An antibody Fv against TusB, swap by swap

The starting design is an antibody Fv whose heavy chain (HC) and light chain (LC) sit across loops and helices of TusB, a sulfurtransferase complex subunit from Acinetobacter. All structures and binding effects here are computed, not measured.

Target: MSTLFLIQSDFAATPHILNKLQSLYMQDDFIILMGEAVQFITDAFLQTLNKIYLLETDCDTLMNLDIKNIEIIQYQDFAKLCIQHTRCISLK

Starting design: VH: QVQLVQSGAEVKKPGASVKVSCKASGYISSNYVINWVRQAPGQGLEWMGWIRLKSGRTNYAQKVQGRVTMTADTSTSTAYMDLRSLRSDDTAVYYCARLPYRAINNGGESGSVWGQGTTVTVSS VL: DIVMTQTPLSLSVTPGQPASISCKSSQSLVLGNTVNLLYWYLQKPGQPPQLLIYEASNRASGVPDRFSGSGSGTDFTLKISRVEAEDVGIYYCMQAFGKSHTFGQGTKVEIK

Structure prediction before any mutation:
């Protein structure tokens, strides 16, 4: 069973939240990076992961970063991921 | 090797429209964005907007908002820029470009690709 | 929109002499406390712009080491240690941090 992590922290909290995520993350867990937290996509831990999901509306400031482990999703895909996971943890 | 190939030069009268195409070759990621940038004779570079090829999401420069429509055909990997209600000061070379991108997982290298440019002349 | 201001707008340089171009942004270009999304382009006569420097300080592939970029946050500099004839053209800084791109006004570099 995999966990869906929603990373919803503001800019100031996000470095700490990513350290916490690293301690909780298990192989095949899902990560959605949201809001101001998307500014930390270059974080070393995040860049070791196979895939990170981002909402398209959060990615306008990332339009020139073609990062191989990112998948851009729409709200309907976000809702689908949330429904598909019985364990969903919001970190803020 | 990634390339952007644009449609040919256009001559238009004031009040007409122009539609410029930009065909992308090579790998197309989910965050593949085509920017449109124009340059009037003797002037600097002016960003017009971008389109994300896979979703069709756009963002337009305020100066051209309301007169420009950017679209994409994902089956042909082609972006289009349609500029309406042309004025003489729309005379420019129009570029499509994949402005700098970064492949972070491969050491953070970055690249930039520009189309060859499309000259649009608007004269009465 | 983020405003990019270049100075000077024109340089006339004796061959072999250094050149320096300043670019200032109206707000910080730092992504996630680590990466400055500031880019330098050279547009040679009759050509599309070509990338020289990415992320403030990194040379693009094939760019000679006489080109260097520095700066962080809002203040950035491009330096050419020894200007050569092939360096003639218009230099632009560009930000890629905002929801829109903006270019500086351009700096025309000529050989005396």
């Amino acid at each position: 069973m995999s966990t869906l992590f929603l990373i919803q922290s503001d800019f100031a909290a996000t470095p700490h939240i990513l350290n916490k995520l690293q301690s909780l993350y298990m192989q095949d867990d899902f990560i959605i990076l949201m809001g101001e937290a998307v500014q930390f996509i270059t974080d070393a831990f995040l860049q070791t992961l196979n895939k990170i999901y981002l909402l398209e509306t959060d990615c306008d400031t990332l339009m020139n970063l073609d990062i191989k482990n990112i998948e851009i999703i729409q709200y309907q895909d976000f809702a689908k991921l949330c429904i598909q996971h019985t364990r969903c943890i919001s970190l803020k | 090797q990634v390339q952007l190939v644009q449609s040919g030069a256009e001559v238009k009268k004031p009040g007409a429209s122009v539609k410029v195409s930009c065909k992308a070759s090579g790998y197309i990621s989910s965050n593949y964005v085509i920017n449109w940038v124009r340059q009037a004779p003797g002037q600097g570079l002016e960003w017009m907007g971008w389109i994300r090829l896979k979703s069709g999401r756009t963002n337009y420069a305020q100066k051209v908002q309301g007169r420009v429509t950017m679209t994409a055909d994902t089956s042909t990997s082609t972006a289009y820029m349609d500029l309406r209600s042309l004025r003489s000061d729309d005379t420019a070379v129009y570029y499509c470009a994949r402005l700098p991108y970064r492949a972070i997982n491969n050491g953070g290298e970055s690249g930039s690709v520009w189309g060859q440019g499309t000259t649009v002349t608007v004269s009465s | 929109d983020i405003v990019m201001t270049q100075t000077p707008l024109s340089l006339s340089v004796t061959p072999g002499q250094p050149a320096s171009i300043s670019c200032k942004s109206s707000q910080s270009l730092v992504l996630g406390n680590t990466v400055n999304l500031l880019y330098w382009y050279l547009q040679k006569p009759g050509q599309p712009p070509q990338l020289l420097i990415y992320e403030a300080s990194n040379r693009a592939s094939g760019v000679p080491d006489r080109f260097s970029g520095s700066g962080s946050g809002t203040d950035f500099t491009l330096k050419i240690s020894r200007v050569e004839a092939e360096d003639v053209g218009i230099y632009y800084c560009m930000q890629a941090f905002g929801k829109s791109h903006t270019f500086g006004q351009g700096t025309k570099v000529e050989i005396k």

Numbering runs sequentially along each chain, rather than by an antibody scheme. Binder residues carry HC or LC, and residues without a prefix belong to TusB.

The heavy chain meets the target's acids with arginines: HC R52 pairs with E56, HC R57 with D60 and HC R98 with D66. HC V33 and HC W50 rest against M63, while the light chain's first binding loop lies over F11, Q39 and T42. Each mutant is built on and compared with the baseline, the best design so far.

With HC S55→G and LC G32→A, predicted affinity falls sharply. In the baseline, the serine hydrogen-bonds to E56 and the glycine bonds backbone to backbone with Q39. The mutant has no reliable pose, so a lost hydroxyl and a crowded loop are only possible explanations.

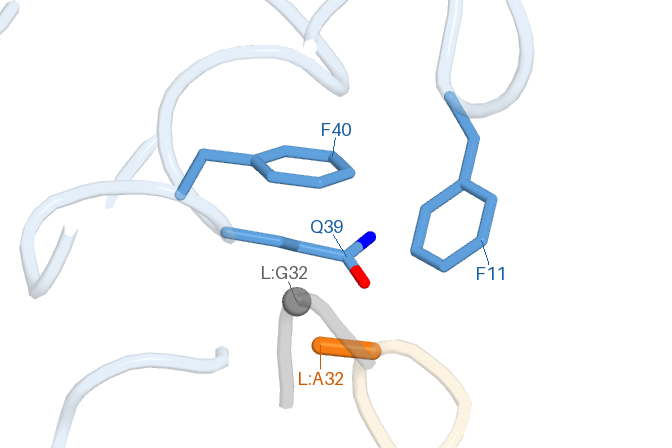
LC G32→A near F11, Q39 and F40, with the old side chain gray, the new one orange and target residues blue. In every panel, a dashed line is a polar contact in that particular model; the text counts only contacts that most of the models share.

HC R102→Q with HC I104→Y is predicted to be harmless but no help, so the baseline stays. The glutamine keeps the backbone bond to D66, which needs no particular side chain, and adds one to N64. The tyrosine still touches I67 and also reaches T42 and D66. These extra contacts bring no evident gain.

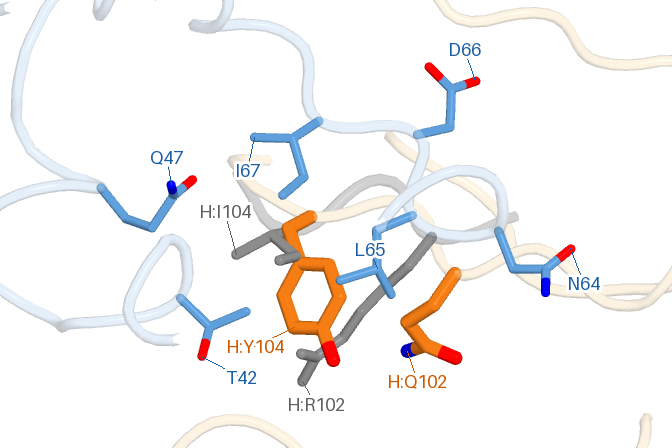
HC R102→Q and HC I104→Y beside T42, N64, D66 and I67.

The pair HC R57→H and LC G98→E ranks worse. Histidine, shorter and mostly neutral, trades the D60 salt bridge for a hydrogen bond and lets go of T57. The glutamate finds no lasting partner. Both swaps make the binder less positive near an acidic patch, a plausible cost.

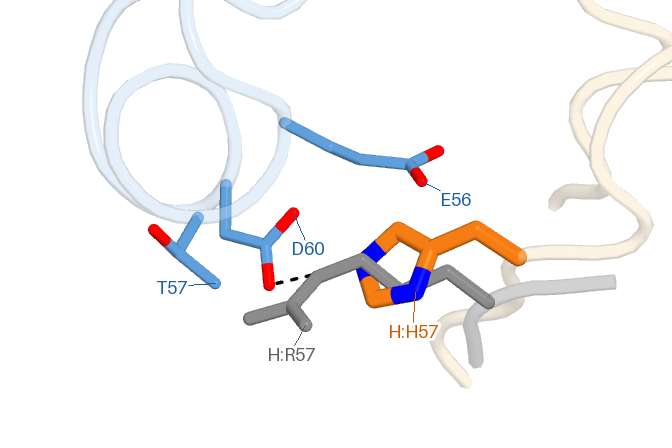
HC R57→H beside E56, T57 and D60.

HC I104→V and HC N105→S leave predicted affinity about level and are not kept. Valine holds on to I67 and adds Q47, and serine bonds to the K68 backbone. Packing lost elsewhere, on L65 and N64, may offset those gains.

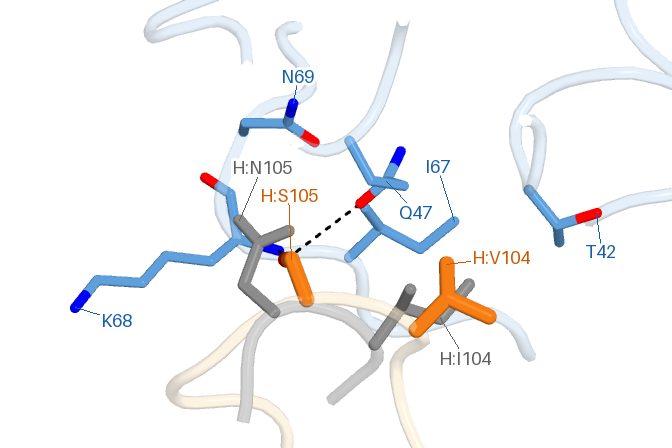
HC I104→V and HC N105→S near Q47, I67 and K68.

The mutant with HC I104→K and LC N33→Y is favored by the calculation and becomes the baseline. Where asparagine touched only F11, the tyrosine ring lies against F11, P15 and F40, a hydrophobic patch well suited to an aromatic side chain. The lysine gives up I67 and has no stable partner in this model. That points toward the tyrosine, although neither swap is tested alone.

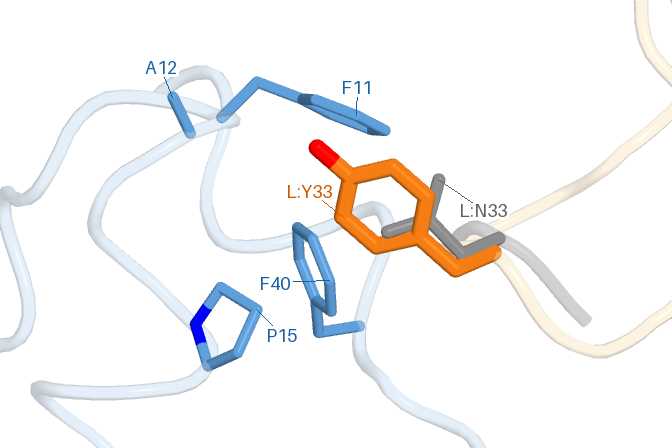
LC N33→Y beside F11, P15 and F40.

Combining HC V33→I with HC Y101→R is predicted to be harmful. Isoleucine meets M63 as valine did. The arginine keeps tyrosine's contact with D66 and adds a salt bridge, but it also brings positive charge close to K68. That repulsion may outweigh the new pairing.

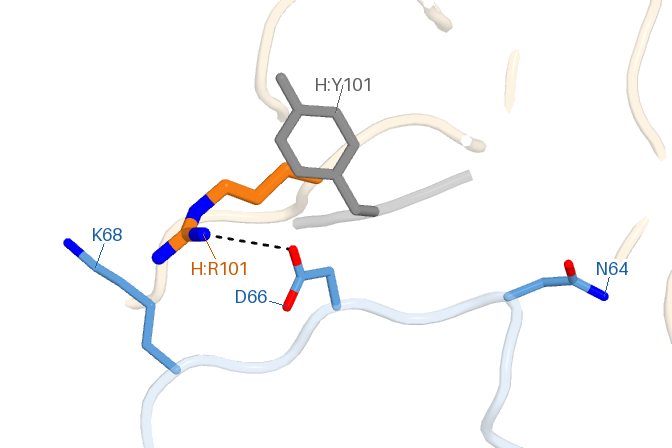
HC Y101→R near N64, D66 and K68.

HC S30→Y with LC F97→P ranks far worse. The serine sat against I72 and bonded to its backbone, while the phenylalanine only grazed Q39 and T61. The mutant cannot be placed with confidence. A bulky ring may not fit the serine's spot, or proline may distort its loop.

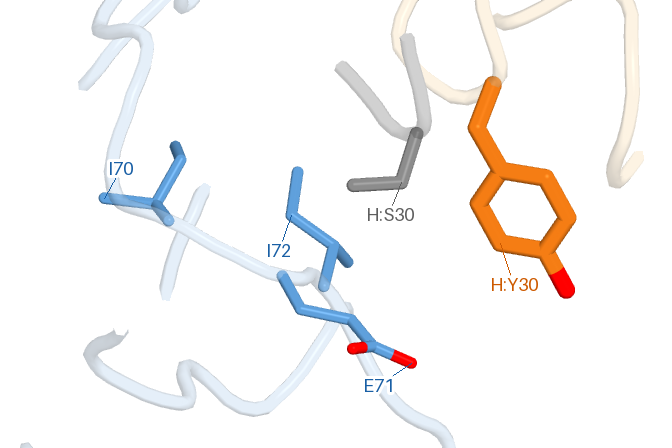
HC S30→Y beside I70, E71 and I72.

With HC S29→Y, HC R98→K and HC P100→Y, predicted affinity rises, and all three join the baseline. HC Y100 spreads along N64, L65 and D66, where proline reached only N64. HC Y29 keeps the hydrogen bond to D66 and also leans on K68, and HC K98 preserves the D66 salt bridge. Covering more of this target loop while still pairing its charge probably helps.

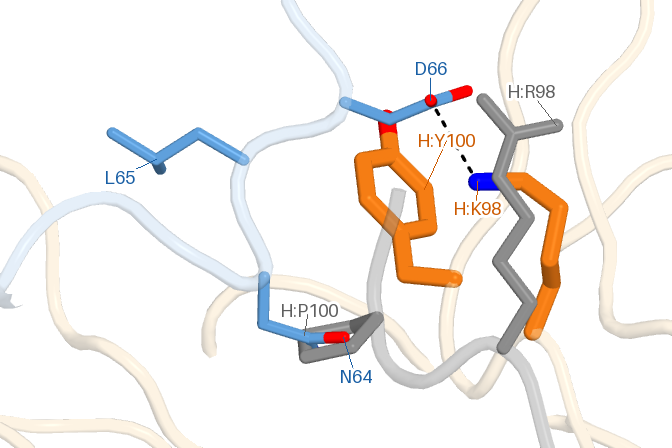
HC P100→Y and HC R98→K alongside N64, L65 and D66.

The mutant carrying HC Y29→L and LC G32→F is expected to be a much weaker binder. No trustworthy pose emerges. Leucine cannot make tyrosine's hydrogen bond to D66, and phenylalanine adds a large ring where glycine just brushed F11, Q39 and F40. Either could be responsible.

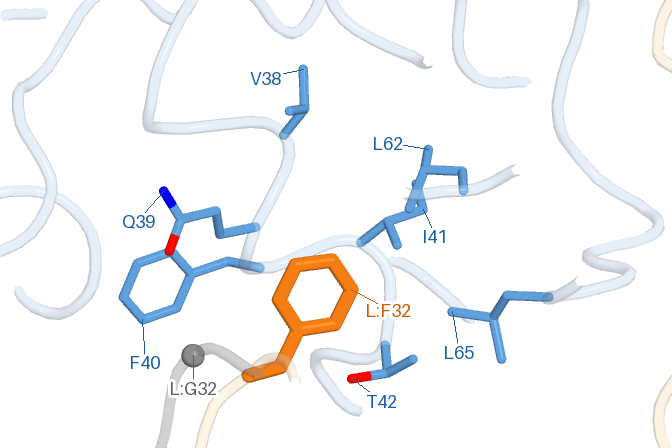
LC G32→F near Q39, F40, T42 and L62.

Together, HC Y100→N, HC Y101→L and LC L31→V are strongly disfavored by the calculation. Asparagine bonds to the N64 backbone but gives up the ring's cover of L65 and D66. The valine scarcely reaches Q39, and HC L101 stays marginal, like the tyrosine before it. Lost packing is the likely cost.

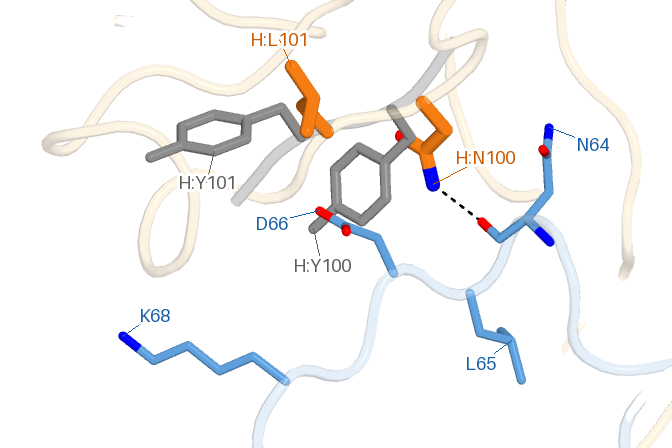
HC Y100→N and HC Y101→L beside N64, L65, D66 and K68.

HC Y100→A, HC A103→D and LC L37→V give a mutant that ranks worse. Alanine loses most of the ring's contact with N64 through D66. The aspartate only skims K68, as before, and the valine still meets L65, so the missing ring is the main suspect.

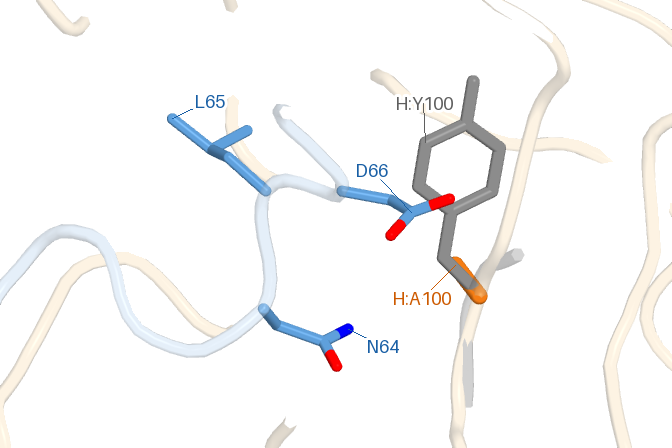
HC Y100→A next to N64, L65 and D66.

Pairing HC Y101→F with LC H101→V is predicted to be helpful, and both swaps carry forward. Phenylalanine settles against D66, which the tyrosine only brushed in the baseline. The valine, like the histidine, has little contact with N64. Dropping the hydroxyl may let the ring sit closer, but such small changes do not fully explain the gain.

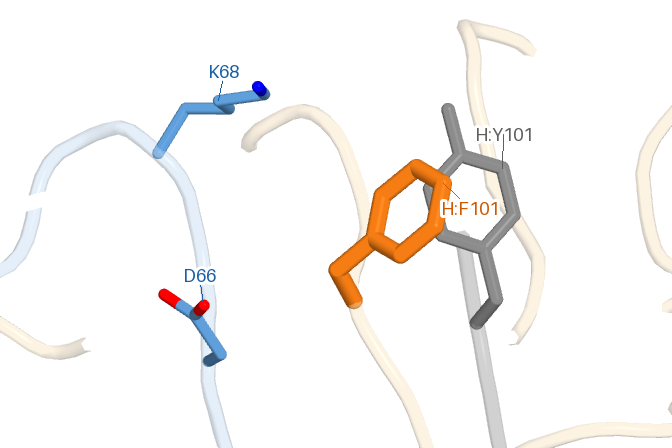
HC Y101→F beside D66 and K68.

With HC V33→M and LC L31→S, predicted affinity falls. The longer methionine leaves M63 for N64 and D66, and serine loses leucine's packing against Q39 and L62. The binder shifts, and HC S55 and HC R57 lose contacts with E56. Side chain size at these positions may help seat the whole Fv.

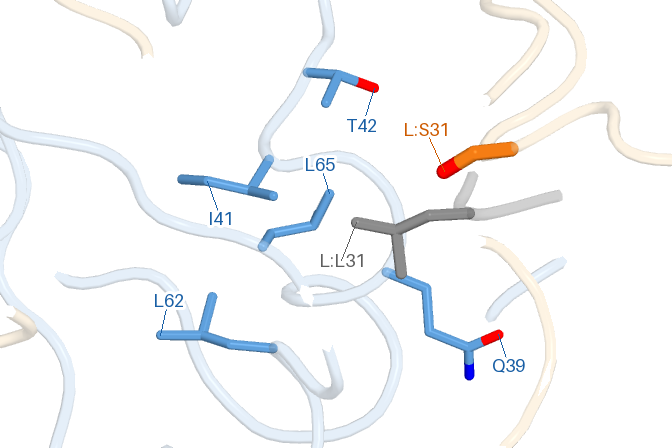
LC L31→S near Q39, T42 and L62.

The combination of HC W50→S and HC A103→D ranks far worse. Tryptophan's broad face covered D60 and M63, whereas serine offers a hydrogen bond to N64. HC V33 also comes off M63, and the bonds from HC R52 and HC S55 to E56 disappear. The aspartate remains peripheral, which suggests that the tryptophan was supporting its neighbors.

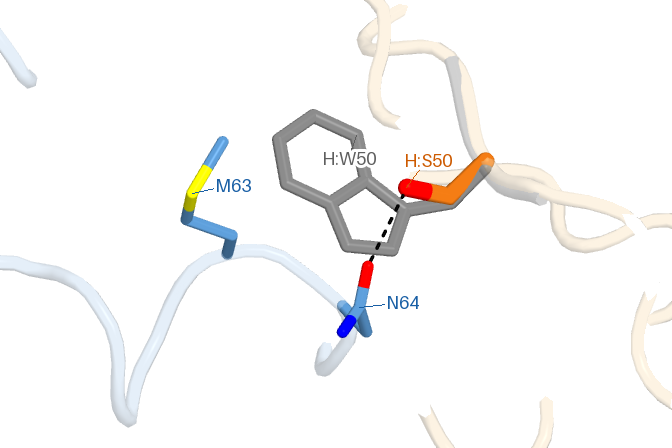
HC W50→S beside M63 and N64, with the old binder laid onto the new pose.

HC Y27→G, HC R52→Y and LC G32→S are disfavored as a set. The new tyrosine keeps arginine's contacts with M63 and I72 but cannot form its salt bridge to E56. The serine still bonds to the Q39 backbone, and HC Y27 had hardly any contact to lose. The missing charge is a likely cause, though adding or removing glycine can also alter a loop.

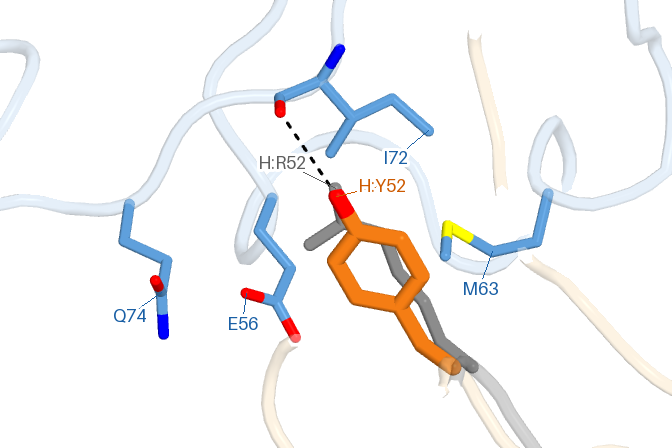
HC R52→Y among E56, M63, I72 and Q74.

A mutant with HC R57→K, HC Y100→A and LC V35→Q is expected to be a weaker binder. Lysine keeps the D60 salt bridge but loses T57, and alanine touches N64 where the ring lay on L65. Glutamine adds a hydrogen bond to T42. Packing also thins elsewhere, at D60 and L62, and the new polar contacts apparently do not compensate.

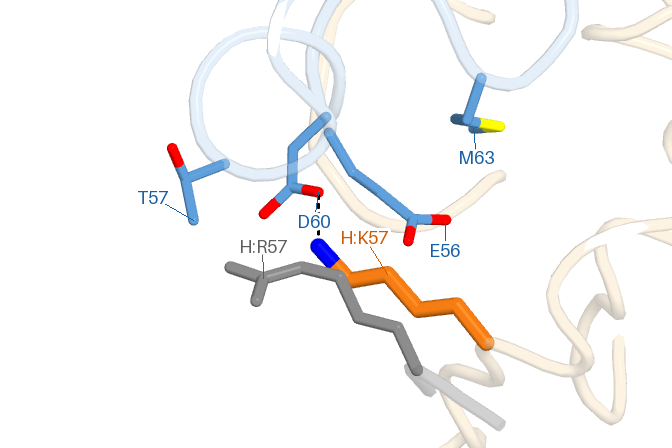
HC R57→K beside E56, T57 and D60.

Making HC N31→W, HC V33→S and HC A103→Q together is predicted to be harmful. Tryptophan loses asparagine's contact with I72 and finds no steady replacement. Serine stays on M63 and bonds to its backbone, while glutamine only grazes K68. HC K98 also loses its salt bridge to D66, which may add to the cost.

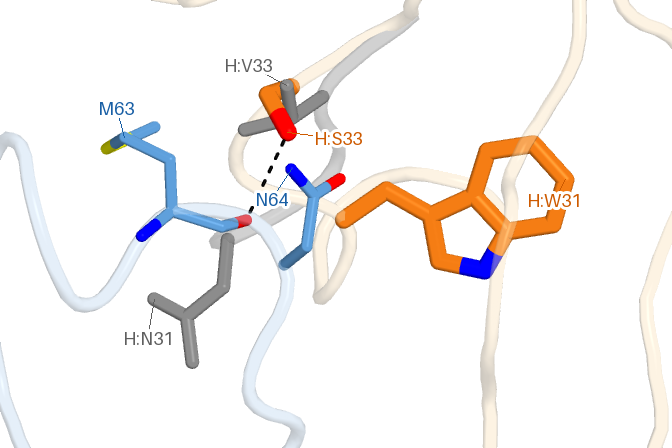
HC N31→W and HC V33→S with M63 and N64, the old binder laid onto the new pose.

The best design overall carries HC S29→Y, HC R98→K, HC P100→Y, HC Y101→F, HC I104→K, LC N33→Y and LC H101→V. It ranks far better than the start, and its interface is predicted with confidence. In this model HC K104 does find partners, bonding to N50 and the backbones of T48 and L49.

Final design: VH: QVQLVQSGAEVKKPGASVKVSCKASGYIYSNYVINWVRQAPGQGLEWMGWIRLKSGRTNYAQKVQGRVTMTADTSTSTAYMDLRSLRSDDTAVYYCAKLYFRAKNNGGESGSVWGQGTTVTVSS VL: DIVMTQTPLSLSVTPGQPASISCKSSQSLVLGYTVNLLYWYLQKPGQPPQLLIYEASNRASGVPDRFSGSGSGTDFTLKISRVEAEDVGIYYCMQAFGKSVTFGQGTKVEIK

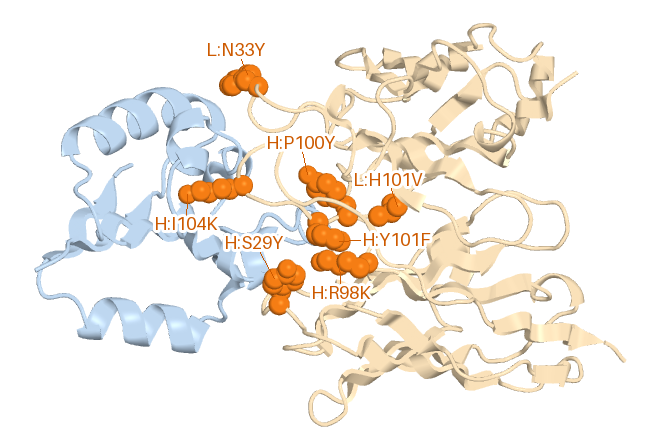
The final complex, with TusB pale blue, the binder pale orange and side chains that differ from the start as orange spheres.

Against TusB, the predictions favor positive side chains facing the acids: arginine at HC 52 for E56, arginine at HC 57 for D60, and lysine or arginine at HC 98 for D66. They also favor broad aromatic contact, with HC W50 on M63, HC Y100 and HC F101 along L65 and D66, HC Y29 against K68, and LC Y33 over F11, P15 and F40. Between the rings, they favor a compact valine at HC 33 and a leucine at LC 31.

Because the swaps come in groups, each preference is an inference. Still, the predictions argue against shrinking HC W50, HC Y100 or LC L31, removing the charges that face E56 and D60, or placing arginine at HC 101 near K68. They also argue for keeping glycine at LC 32 and small polar residues at HC 30, HC 31 and HC 55. On this surface, a new hydrogen bond seldom appears to repay the loss of a well-placed ring or salt bridge.